The target was an SprT-like domain-containing protein from Eubacteriales.

Target sequence: MKGSHIQKTLEDKVKRLAKEMFDWEMNKPVLISNRMKRTLGQYVWIINQDTKRPELVRFQFAAKLFRDGYSEEDIELVIKHELIHWYTDTIEGRPCHHNEIWKANCRRFGILDSRLVDLENNKNRQDYKWRYQCTNPKCGVIYNRYRRIPKNYVCGKCRGVLREHPLSSVVRPI

Starting minibinder sequence: GLEEYFEIVLYDEDGNELYRVGLDMDNDFFDDDDDDDDFDDIDDYVDDIANEILEEFGADDATAIFKGLDYGVEVPFLRKIN

The two are predicted to dock like this:
């Protein structure tokens, strides 16, 4: 299957790069997600409750990397950024995210890419199209969204039923 | 921005922290040629992340926290019930 070939190829790339860059025998899952639209790669970690140190859960990559004409070089760049998260956190013994230590490690490996650095996505905000309000009077949490929410979603705080309000529709309110 | 990340904190029935799971996200600044009529932001994105982590680890309750270098803000997420 094309999907199983892509999965195998990705796993092999991640393991090869982990070995090449860090002498690391990486053996955690590598996932491909269709739900990742703006994010190309994710480093997923969990705090070990005994040591208080981060430990790798998995790496995740957007399925669009493999369907939208990204070059092999770009795909490997994304993988390397995620591996450097693991390396940085392991050496520092704490989550470093995108701080100056992580950035310095990216520069050390010659892979800092301005496509991943310069812009905050918050600058591209559009007006929300939908507002959902929890109808539980003890809760009342408001959720603003660009997309209309399916009916199988409830308030994440209290599981209360949501009331839907269109915000920018040319259609009259209900 | 680039120094921002999510943490999903999972709780037991007594409100004790069971797991703290973090996601360092590396965004595509050239994502203009996808489904780009929708502007994905942290609010839409948090729903997917939080529900995925809840399902994976099996906790009943969670808090999604959007963090930066010197701040953290609880981000309400919508709970999927199927």
């Amino acid at each position: 299957m094309k999907g199983s070939h892509i999965q195998k190829t990705l796993e092999d790339k991640v393991k090869r790069l982990a070995k090449e860059m860090f002498d690391w025998e990486m053996n955690k899952p590598v996932l491909i997600s269709n739900r990742m639209k703006r994010t190309l790669g994710q480093y997923v970690w969990i705090i070990n409750q005994d040591t208080k140190r981060p430990e790798l859960v998995r790496f995740q990559f957007a399925a669009k990397l493999f369907r939208d004409g990204y070059s092999e070089e770009d795909i490997e760049l994304v993988i390397k950024h995620e591996l450097i998260h693991w390396y940085t956190d392991t050496i520092e013994g704490r989550p470093c995210h995108h701080n100056e230590i992580w950035k310095a490690n990216c520069r050390r490996f010659g892979i800092l890419d301005s496509r991943l650095v310069d812009l905050e996505n918050n600058k591209n905000r559009q007006d929300y199209k939908w507002r959902y309000q929890c109808t539980n009077p003890k809760c009342g949490v408001i959720y603003n969204r660009y997309r209309r929410i399916p009916k199988n979603y409830v308030c994440g705080k209290c599981r209360g039923v949501l009331r839907e309000h269109p915000l920018s529709s040319v259609v009259r309110p209900i | 921005g680039l120094e921002e990340y999510f943490e999903i904190v999972l709780y037991d029935e007594d409100g004790n922290e069971l797991y703290r799971v973090g996601l360092d996200m590396d965004n595509d600044f050239f994502d203009d040629d996808d489904d780009d009529d929708d502007f994905d932001d942290i609010d839409d994105y948090v729903d997917d992340i939080a529900n995925e982590i809840l399902e994976e680890f099996g906790a009943d309750d969670a808090t999604a926290i959007f963090k930066g270098l010197d701040y953290g803000v609880e981000v309400p997420f919508l709970r999927k019930i199927n």

All structures were predicted, and every binding outcome was computed from their interfaces rather than measured.

## Mutant 1

Carrying Asp40→Glu, Glu56→Tyr and Leu78→Val, the binder was predicted to bind less well than the parent sequence. Loop residue Asp40 had rested against target Lys37 and Arg38, and helical Glu56 had formed a salt bridge with target Arg58; neither replacement kept a steady contact. Strand residue Leu78 had packed against target Tyr143, Ile149, Tyr153 and Leu162, but the shorter valine no longer reached Leu162. Any of these losses could have contributed.

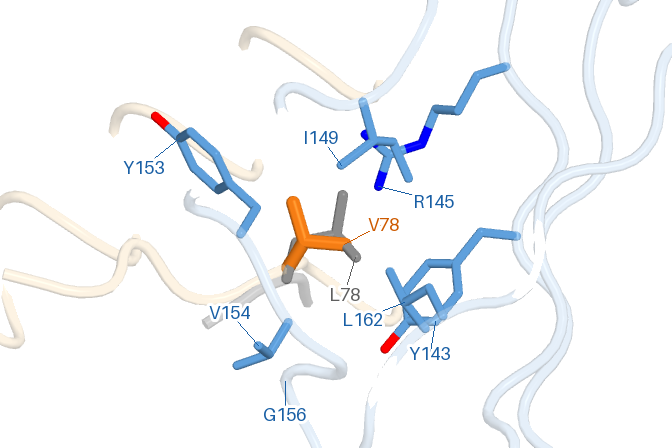
Binder Leu78→Val near target Tyr143, Ile149, Tyr153 and Leu162, with the old side chain gray, the new one orange and target residues blue. The close-ups each come from a single predicted structure, whose polar contacts are dashed; the description keeps to bonds found in a majority of the models.

## Mutant 2

Asp28→Gln left the binder's modelled hold on the target looser than that of the parent sequence. In its loop, Asp28 had formed a salt bridge with target Lys64, a hydrogen bond with Tyr70 and a backbone pairing with Arg38. Glutamine merely lay against target Arg38, Thr39 and Leu119, suggesting that the short, charged side chain had helped anchor the loop.

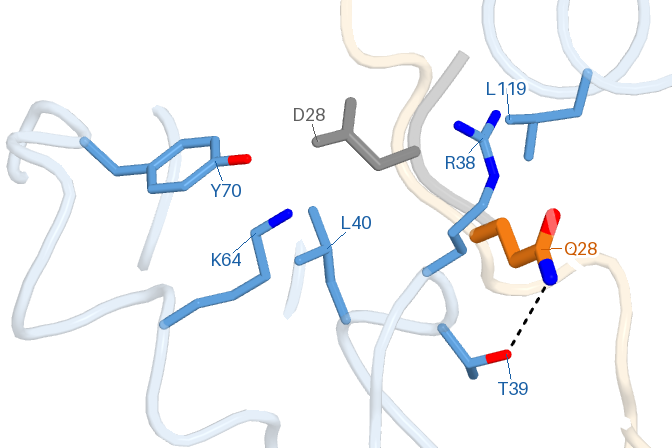
Binder Asp28→Gln with target Arg38, Thr39, Leu40, Lys64, Tyr70 and Leu119.

## Mutant 3

With Gly1→Lys, Met25→Pro and Asn82→Ser, the binder was predicted to hold the target far less firmly than the parent sequence, and no reliable complex emerged. The terminal residues had only grazed the target, whereas loop residue Met25 had packed against target Thr39 and Gln42. Proline restricts the backbone and could have distorted this loop, although the edits were not separated.

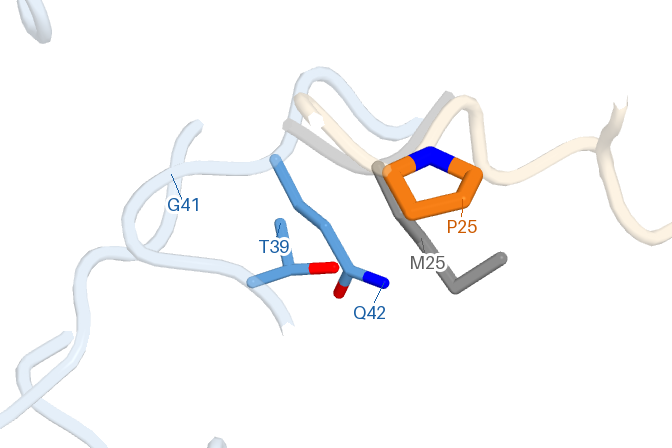
Binder Met25→Pro with target Thr39, Gly41 and Gln42.

## Mutant 4

According to the model, Met25→Leu likely diminished binding greatly relative to the parent sequence. The binder again could not be placed with confidence, this time after a single conservative edit. Methionine's flexible, unbranched chain may have fitted beside target Thr39 and Gln42 in a way that neither leucine nor proline could, but no dependable structure was available to show this.

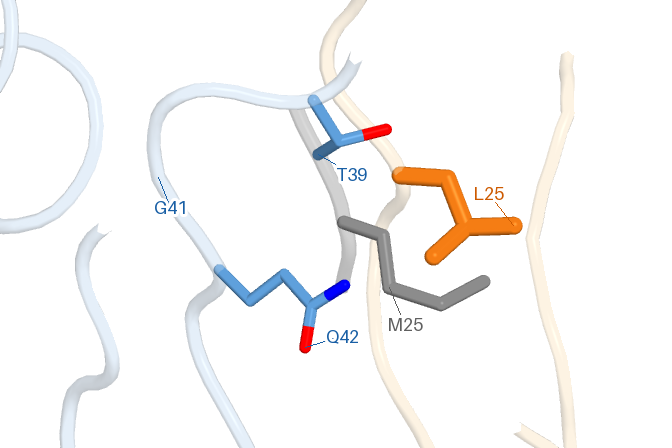
Binder Met25→Leu with target Thr39, Gly41 and Gln42.

## Mutant 5

Carrying Arg20→Val, Gly22→Ile and Arg79→Val, the binder was severely impaired in predicted binding relative to the parent sequence, and its placement was uncertain. All these strand residues had paired backbone to backbone with the target: Arg20 with Ile47, Gly22 with Trp45 and Arg79 with Val154. Valine and isoleucine generally suit strands, but added bulk at binder position 22 or loss of the long arginines may have disturbed the pairing.

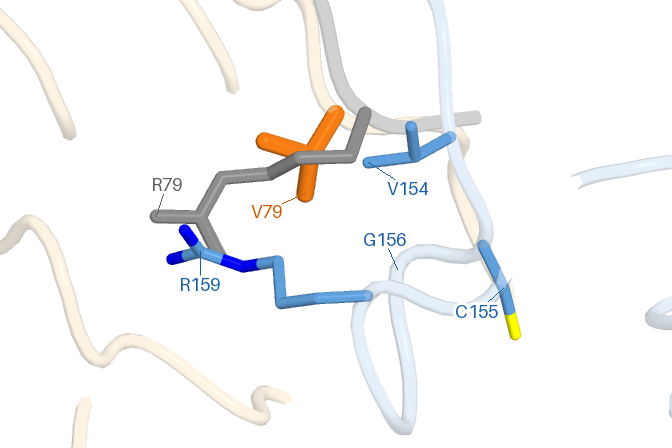
Binder Arg79→Val with target Val154, Cys155, Gly156 and Arg159.

## Mutant 6

Asp61→Asn loosened the computed hold on the target compared with the parent sequence. Strand residue Asp61 had only brushed target Arg159, whereas asparagine hydrogen-bonded to it. The new bond thus did not explain the outcome; removing a negative charge beside the arginine may have mattered more.

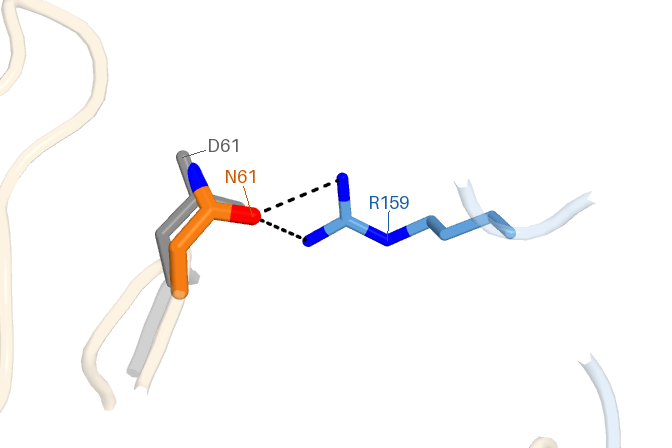
Binder Asp61→Asn with target Arg159.

## Mutant 7

With Leu78→Phe, the binder was expected to hold the target about as firmly as the parent sequence. The ring kept leucine's contacts with target Tyr143, Ile149, Tyr153 and Leu162 and extended to Tyr132 and Arg145. This largely hydrophobic patch apparently had room for a bigger residue without rewarding it, and leucine was retained.

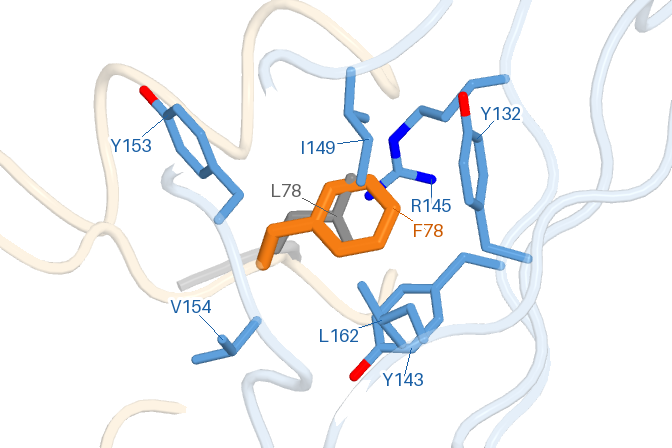
Binder Leu78→Phe with target Tyr132, Tyr143, Arg145, Ile149, Tyr153 and Leu162.

## Mutant 8

The model indicated that Glu52→Arg likely weakened binding relative to the parent sequence. From the binder's helix, Glu52 had formed salt bridges with target Arg35 and Arg58. Arginine lost these and brought a positive charge close to Arg58, so this basic surface appeared to prefer an acidic partner.

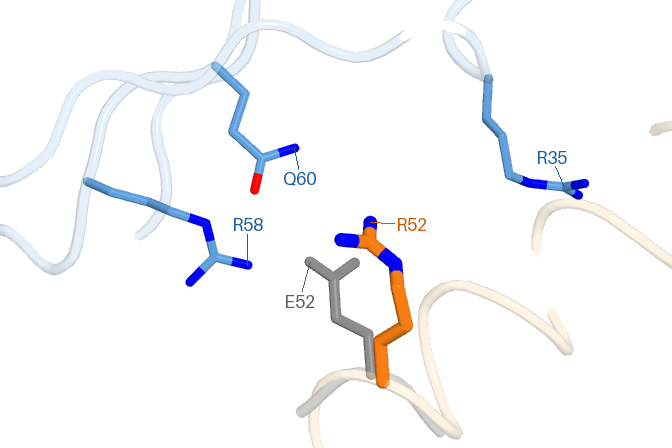
Binder Glu52→Arg with target Arg35, Arg58 and Gln60.

## Mutant 9

Carrying Asp31→Glu, the binder was essentially unchanged from the parent sequence in predicted binding. Loop residue Asp31 had made only glancing contact with target Arg38, and glutamate found no consistent partner. Lengthening a peripheral side chain while keeping its charge seemed to matter little, and the edit was not kept.

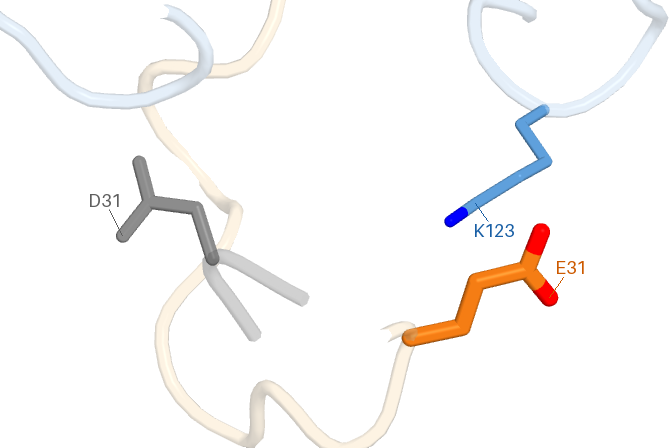
Binder Asp31→Glu near target Lys123, with the old binder superimposed on the new pose.

## Mutant 10

Together, Glu17→Asp, Asp48→His and Phe57→Tyr left the modelled hold looser than that of the parent sequence. Binder loop position 17 remained at the fringe of target Gln49. In the helix, Tyr57 packed against target Ile46 and Val57 as phenylalanine had, while His48 leaned on target Arg35, which aspartate had scarcely reached. These contacts gave no clear explanation, though losing an acid near Arg35 or adding a hydroxyl beside hydrophobic residues could have been costly.

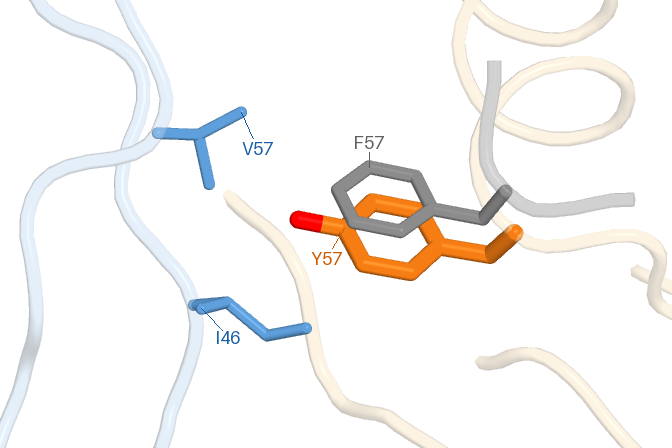
Binder Phe57→Tyr with target Ile46 and Val57.

## Mutant 11

With Leu2→Asp, the binder was predicted to hold the target much less firmly than the parent sequence, and no trustworthy binding mode was found. In the N-terminal loop, Leu2 had packed against target Leu116 and Val117 while its backbone hydrogen-bonded to His98. A charged side chain was probably a poor match for those nonpolar neighbours.

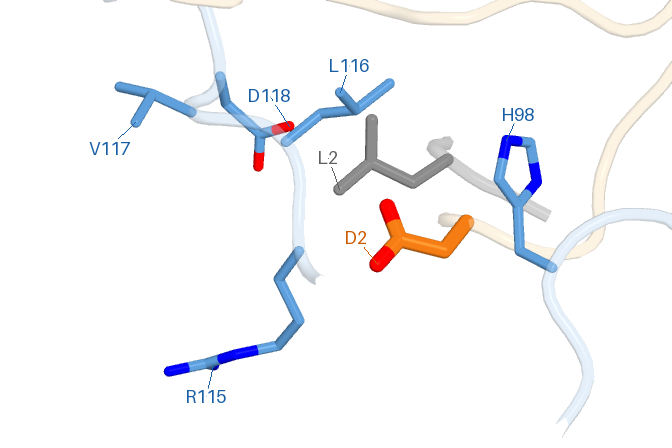
Binder Leu2→Asp with target His98, Arg115, Leu116, Val117 and Asp118.

## Mutant 12

Judging by the model, Phe39→Arg likely reduced binding relative to the parent sequence. Loop residue Phe39 had rested on target Gln126, whereas arginine lay against target Lys123. Exchanging a neutral ring for a positive charge beside lysine plausibly introduced repulsion.

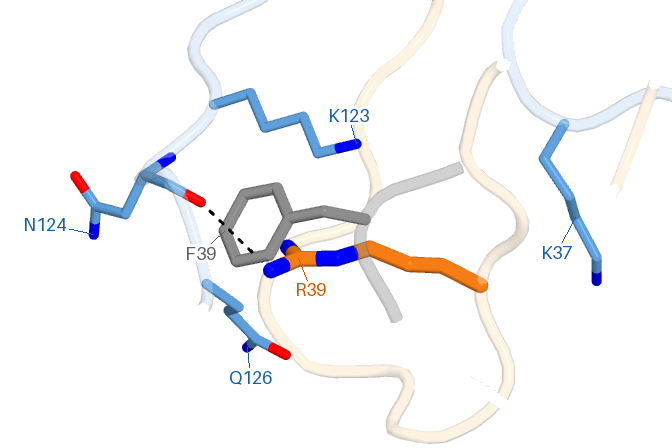
Binder Phe39→Arg with target Lys37, Lys123, Asn124 and Gln126, with the old binder superimposed on the new pose.

## Mutant 13

Carrying Glu4→Asp, the binder was improved in predicted binding over the parent sequence. Both acids, in the N-terminal loop, only skimmed target His98, so the local contacts did not account for the gain. Elsewhere, binder Asp40 gained a hydrogen bond to target Thr39, Asp41 formed a salt bridge with target Arg147, and Phe29 moved from target Leu116 and Leu119 to His81. The effect may therefore have been indirect. This mutant became the parent sequence.

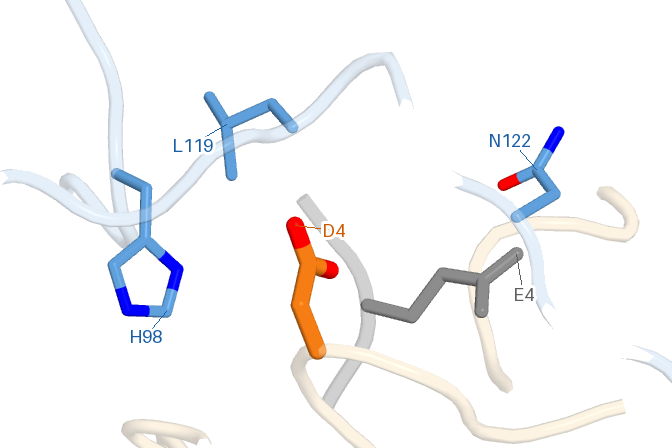
Binder Glu4→Asp with target His98, Leu119 and Asn122.

## Mutant 14

Asn27→Tyr, Phe29→Tyr and Asp40→Tyr, all in the binder's long loop, left the computed hold weaker than that of the parent sequence. Tyr27 traded a hydrogen bond to target Thr39 for broader packing, and Tyr29 kept target Arg115 but exchanged Leu77 and His81 for Leu112. Asp40 had hydrogen-bonded to the target backbone from Lys37 to Thr39, whereas tyrosine hardly reached Arg38. As in mutant 1, replacing Asp40 accompanied a decline, but neither mutant isolated that edit.

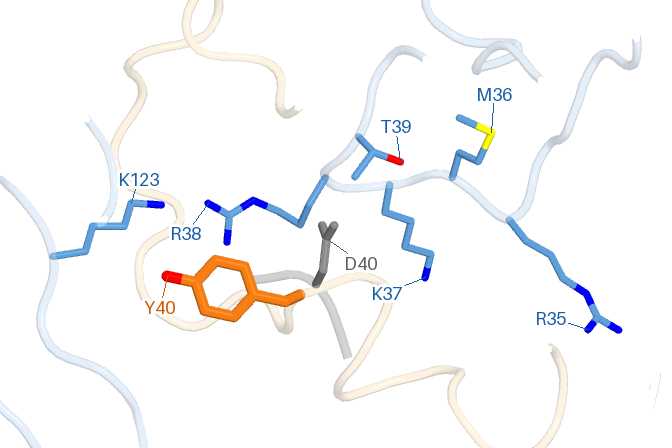
Binder Asp40→Tyr with target Arg35, Lys37, Arg38 and Thr39.

## Mutant 15

With Leu23→Thr, Asp24→Tyr and Asp44→Glu, the binder was predicted to hold the target more firmly than the parent sequence. Strand residue Thr23 kept leucine's contact with target Val44 and added hydrogen bonds to Gln42 and the Tyr43 backbone. In the adjoining loop, Asp24 had sat near the like-charged target Asp89. Tyrosine instead hydrogen-bonded to Asp89 and to the backbone of target Cys96 and His97, and packed among Tyr43, Trp45, His85, Pro95 and His97.

In the helix, Glu44 gave up aspartate's salt bridges with target Arg35 and Arg147. The pose also shifted, and the backbone of binder Gly1 and Leu2 bonded to target His97 and His98. Relieved repulsion and better filling of an aromatic site offered a plausible explanation, but no edit could be credited alone. All were carried into the new parent sequence.

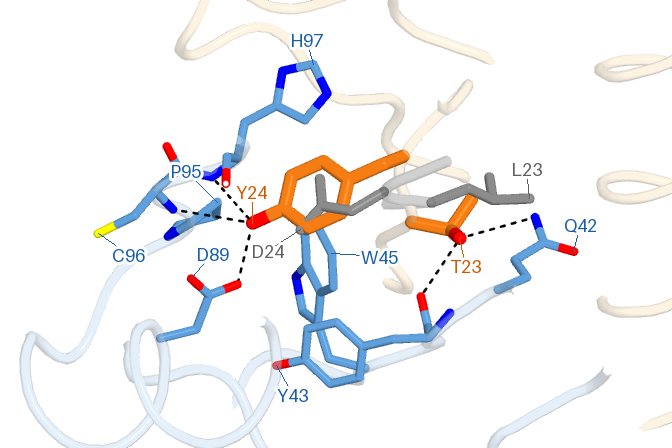
Binder Asp24→Tyr and Leu23→Thr with target Gln42, Tyr43, Trp45, Asp89, Pro95, Cys96 and His97.

## Mutant 16

In the model, Tyr5→Met, Glu52→Gln and Arg79→Leu likely diminished binding sharply relative to the parent sequence. Strand residue Met5 kept tyrosine's contact with target Trp45 but exchanged Pro95 for His97, and the N-terminal backbone bonds to target His97 and His98 disappeared. Gln52 replaced the salt bridges to target Arg35 and Arg58 with a hydrogen bond to Arg58, consistent with the preference for an acid inferred from mutant 8. Leu79 stayed paired with target Val154 and removed a like charge near Arg159, so its own contacts suggested no penalty.

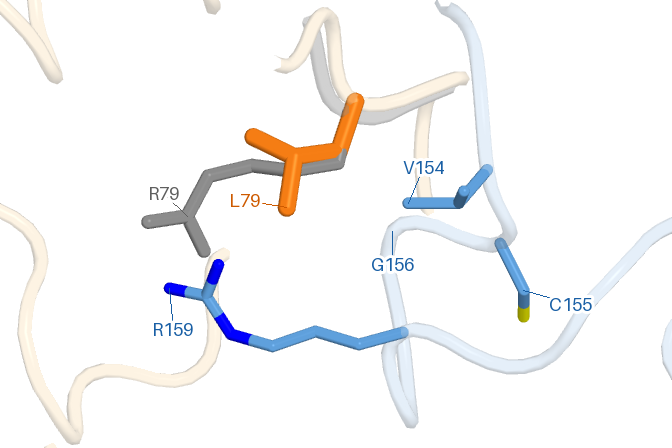
Binder Arg79→Leu with target Val154, Cys155, Gly156 and Arg159.

## Mutant 17

Carrying Phe30→Tyr, Tyr45→Val and Arg79→Leu, the binder was greatly impaired in predicted binding compared with the parent sequence. Loop residue Phe30 had packed against target Leu40, Tyr70, Asp74 and Val78; the more polar tyrosine left this site and only grazed Val117. In the helix, valine could not reproduce the hydrogen bond from Tyr45 to target Gln42. Leu79 behaved as before, and the N-terminal backbone bonds were again lost. Every mutant lacking Arg79 fared much worse, but each carried other edits, leaving its role unresolved.

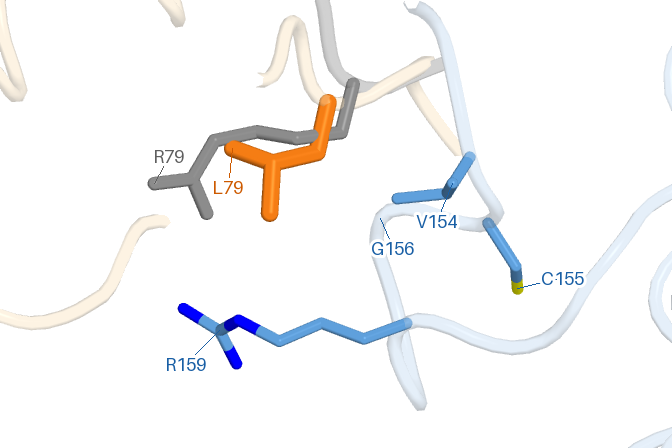
Binder Arg79→Leu with target Val154, Cys155, Gly156 and Arg159.

## Final design

Mutant 15 was the best design overall, combining Glu4→Asp, Leu23→Thr, Asp24→Tyr and Asp44→Glu. Its interface was modelled with confidence, and its predicted binding was far better than that of the starting design.

Final sequence: GLEDYFEIVLYDEDGNELYRVGTYMDNDFFDDDDDDDDFDDIDEYVDDIANEILEEFGADDATAIFKGLDYGVEVPFLRKIN

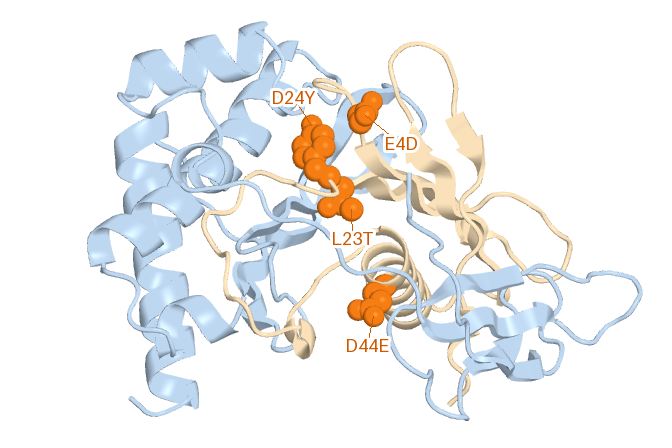
The final complex, with the target pale blue, the binder pale orange and side chains differing from the start shown as orange spheres.

## What the predictions favored

The favored binder paired its backbone with the target in two regions, through Arg20 and Gly22 at target Trp45 and Ile47, and through Phe77, Arg79 and Ile81 at target Asn152 to Gly156. Its N-terminal backbone also bonded to target His97 to Asn99. Binder position 78 accepted leucine or phenylalanine against the hydrophobic patch around target Tyr143 and Ile149.

Acidic residues suited the target's basic surfaces, with support from single edits for binder Glu52 near Arg35 and Arg58, Asp61 near Arg159, and Asp28 near Lys64 in the starting pose. Near the acidic target Asp89, the best design instead placed Tyr24, preceded by the small, polar Thr23. Binder Phe30 against target Leu40 and Val78, and Asp40 against the target's Lys37 loop, also appeared useful, although these positions were changed only in combination.

The predictions argued against replacing binder Met25, even with leucine, putting aspartate in place of Leu2, neutralizing acids that faced basic target residues, or introducing arginine at binder positions 39 and 52, beside the target's own positive charges.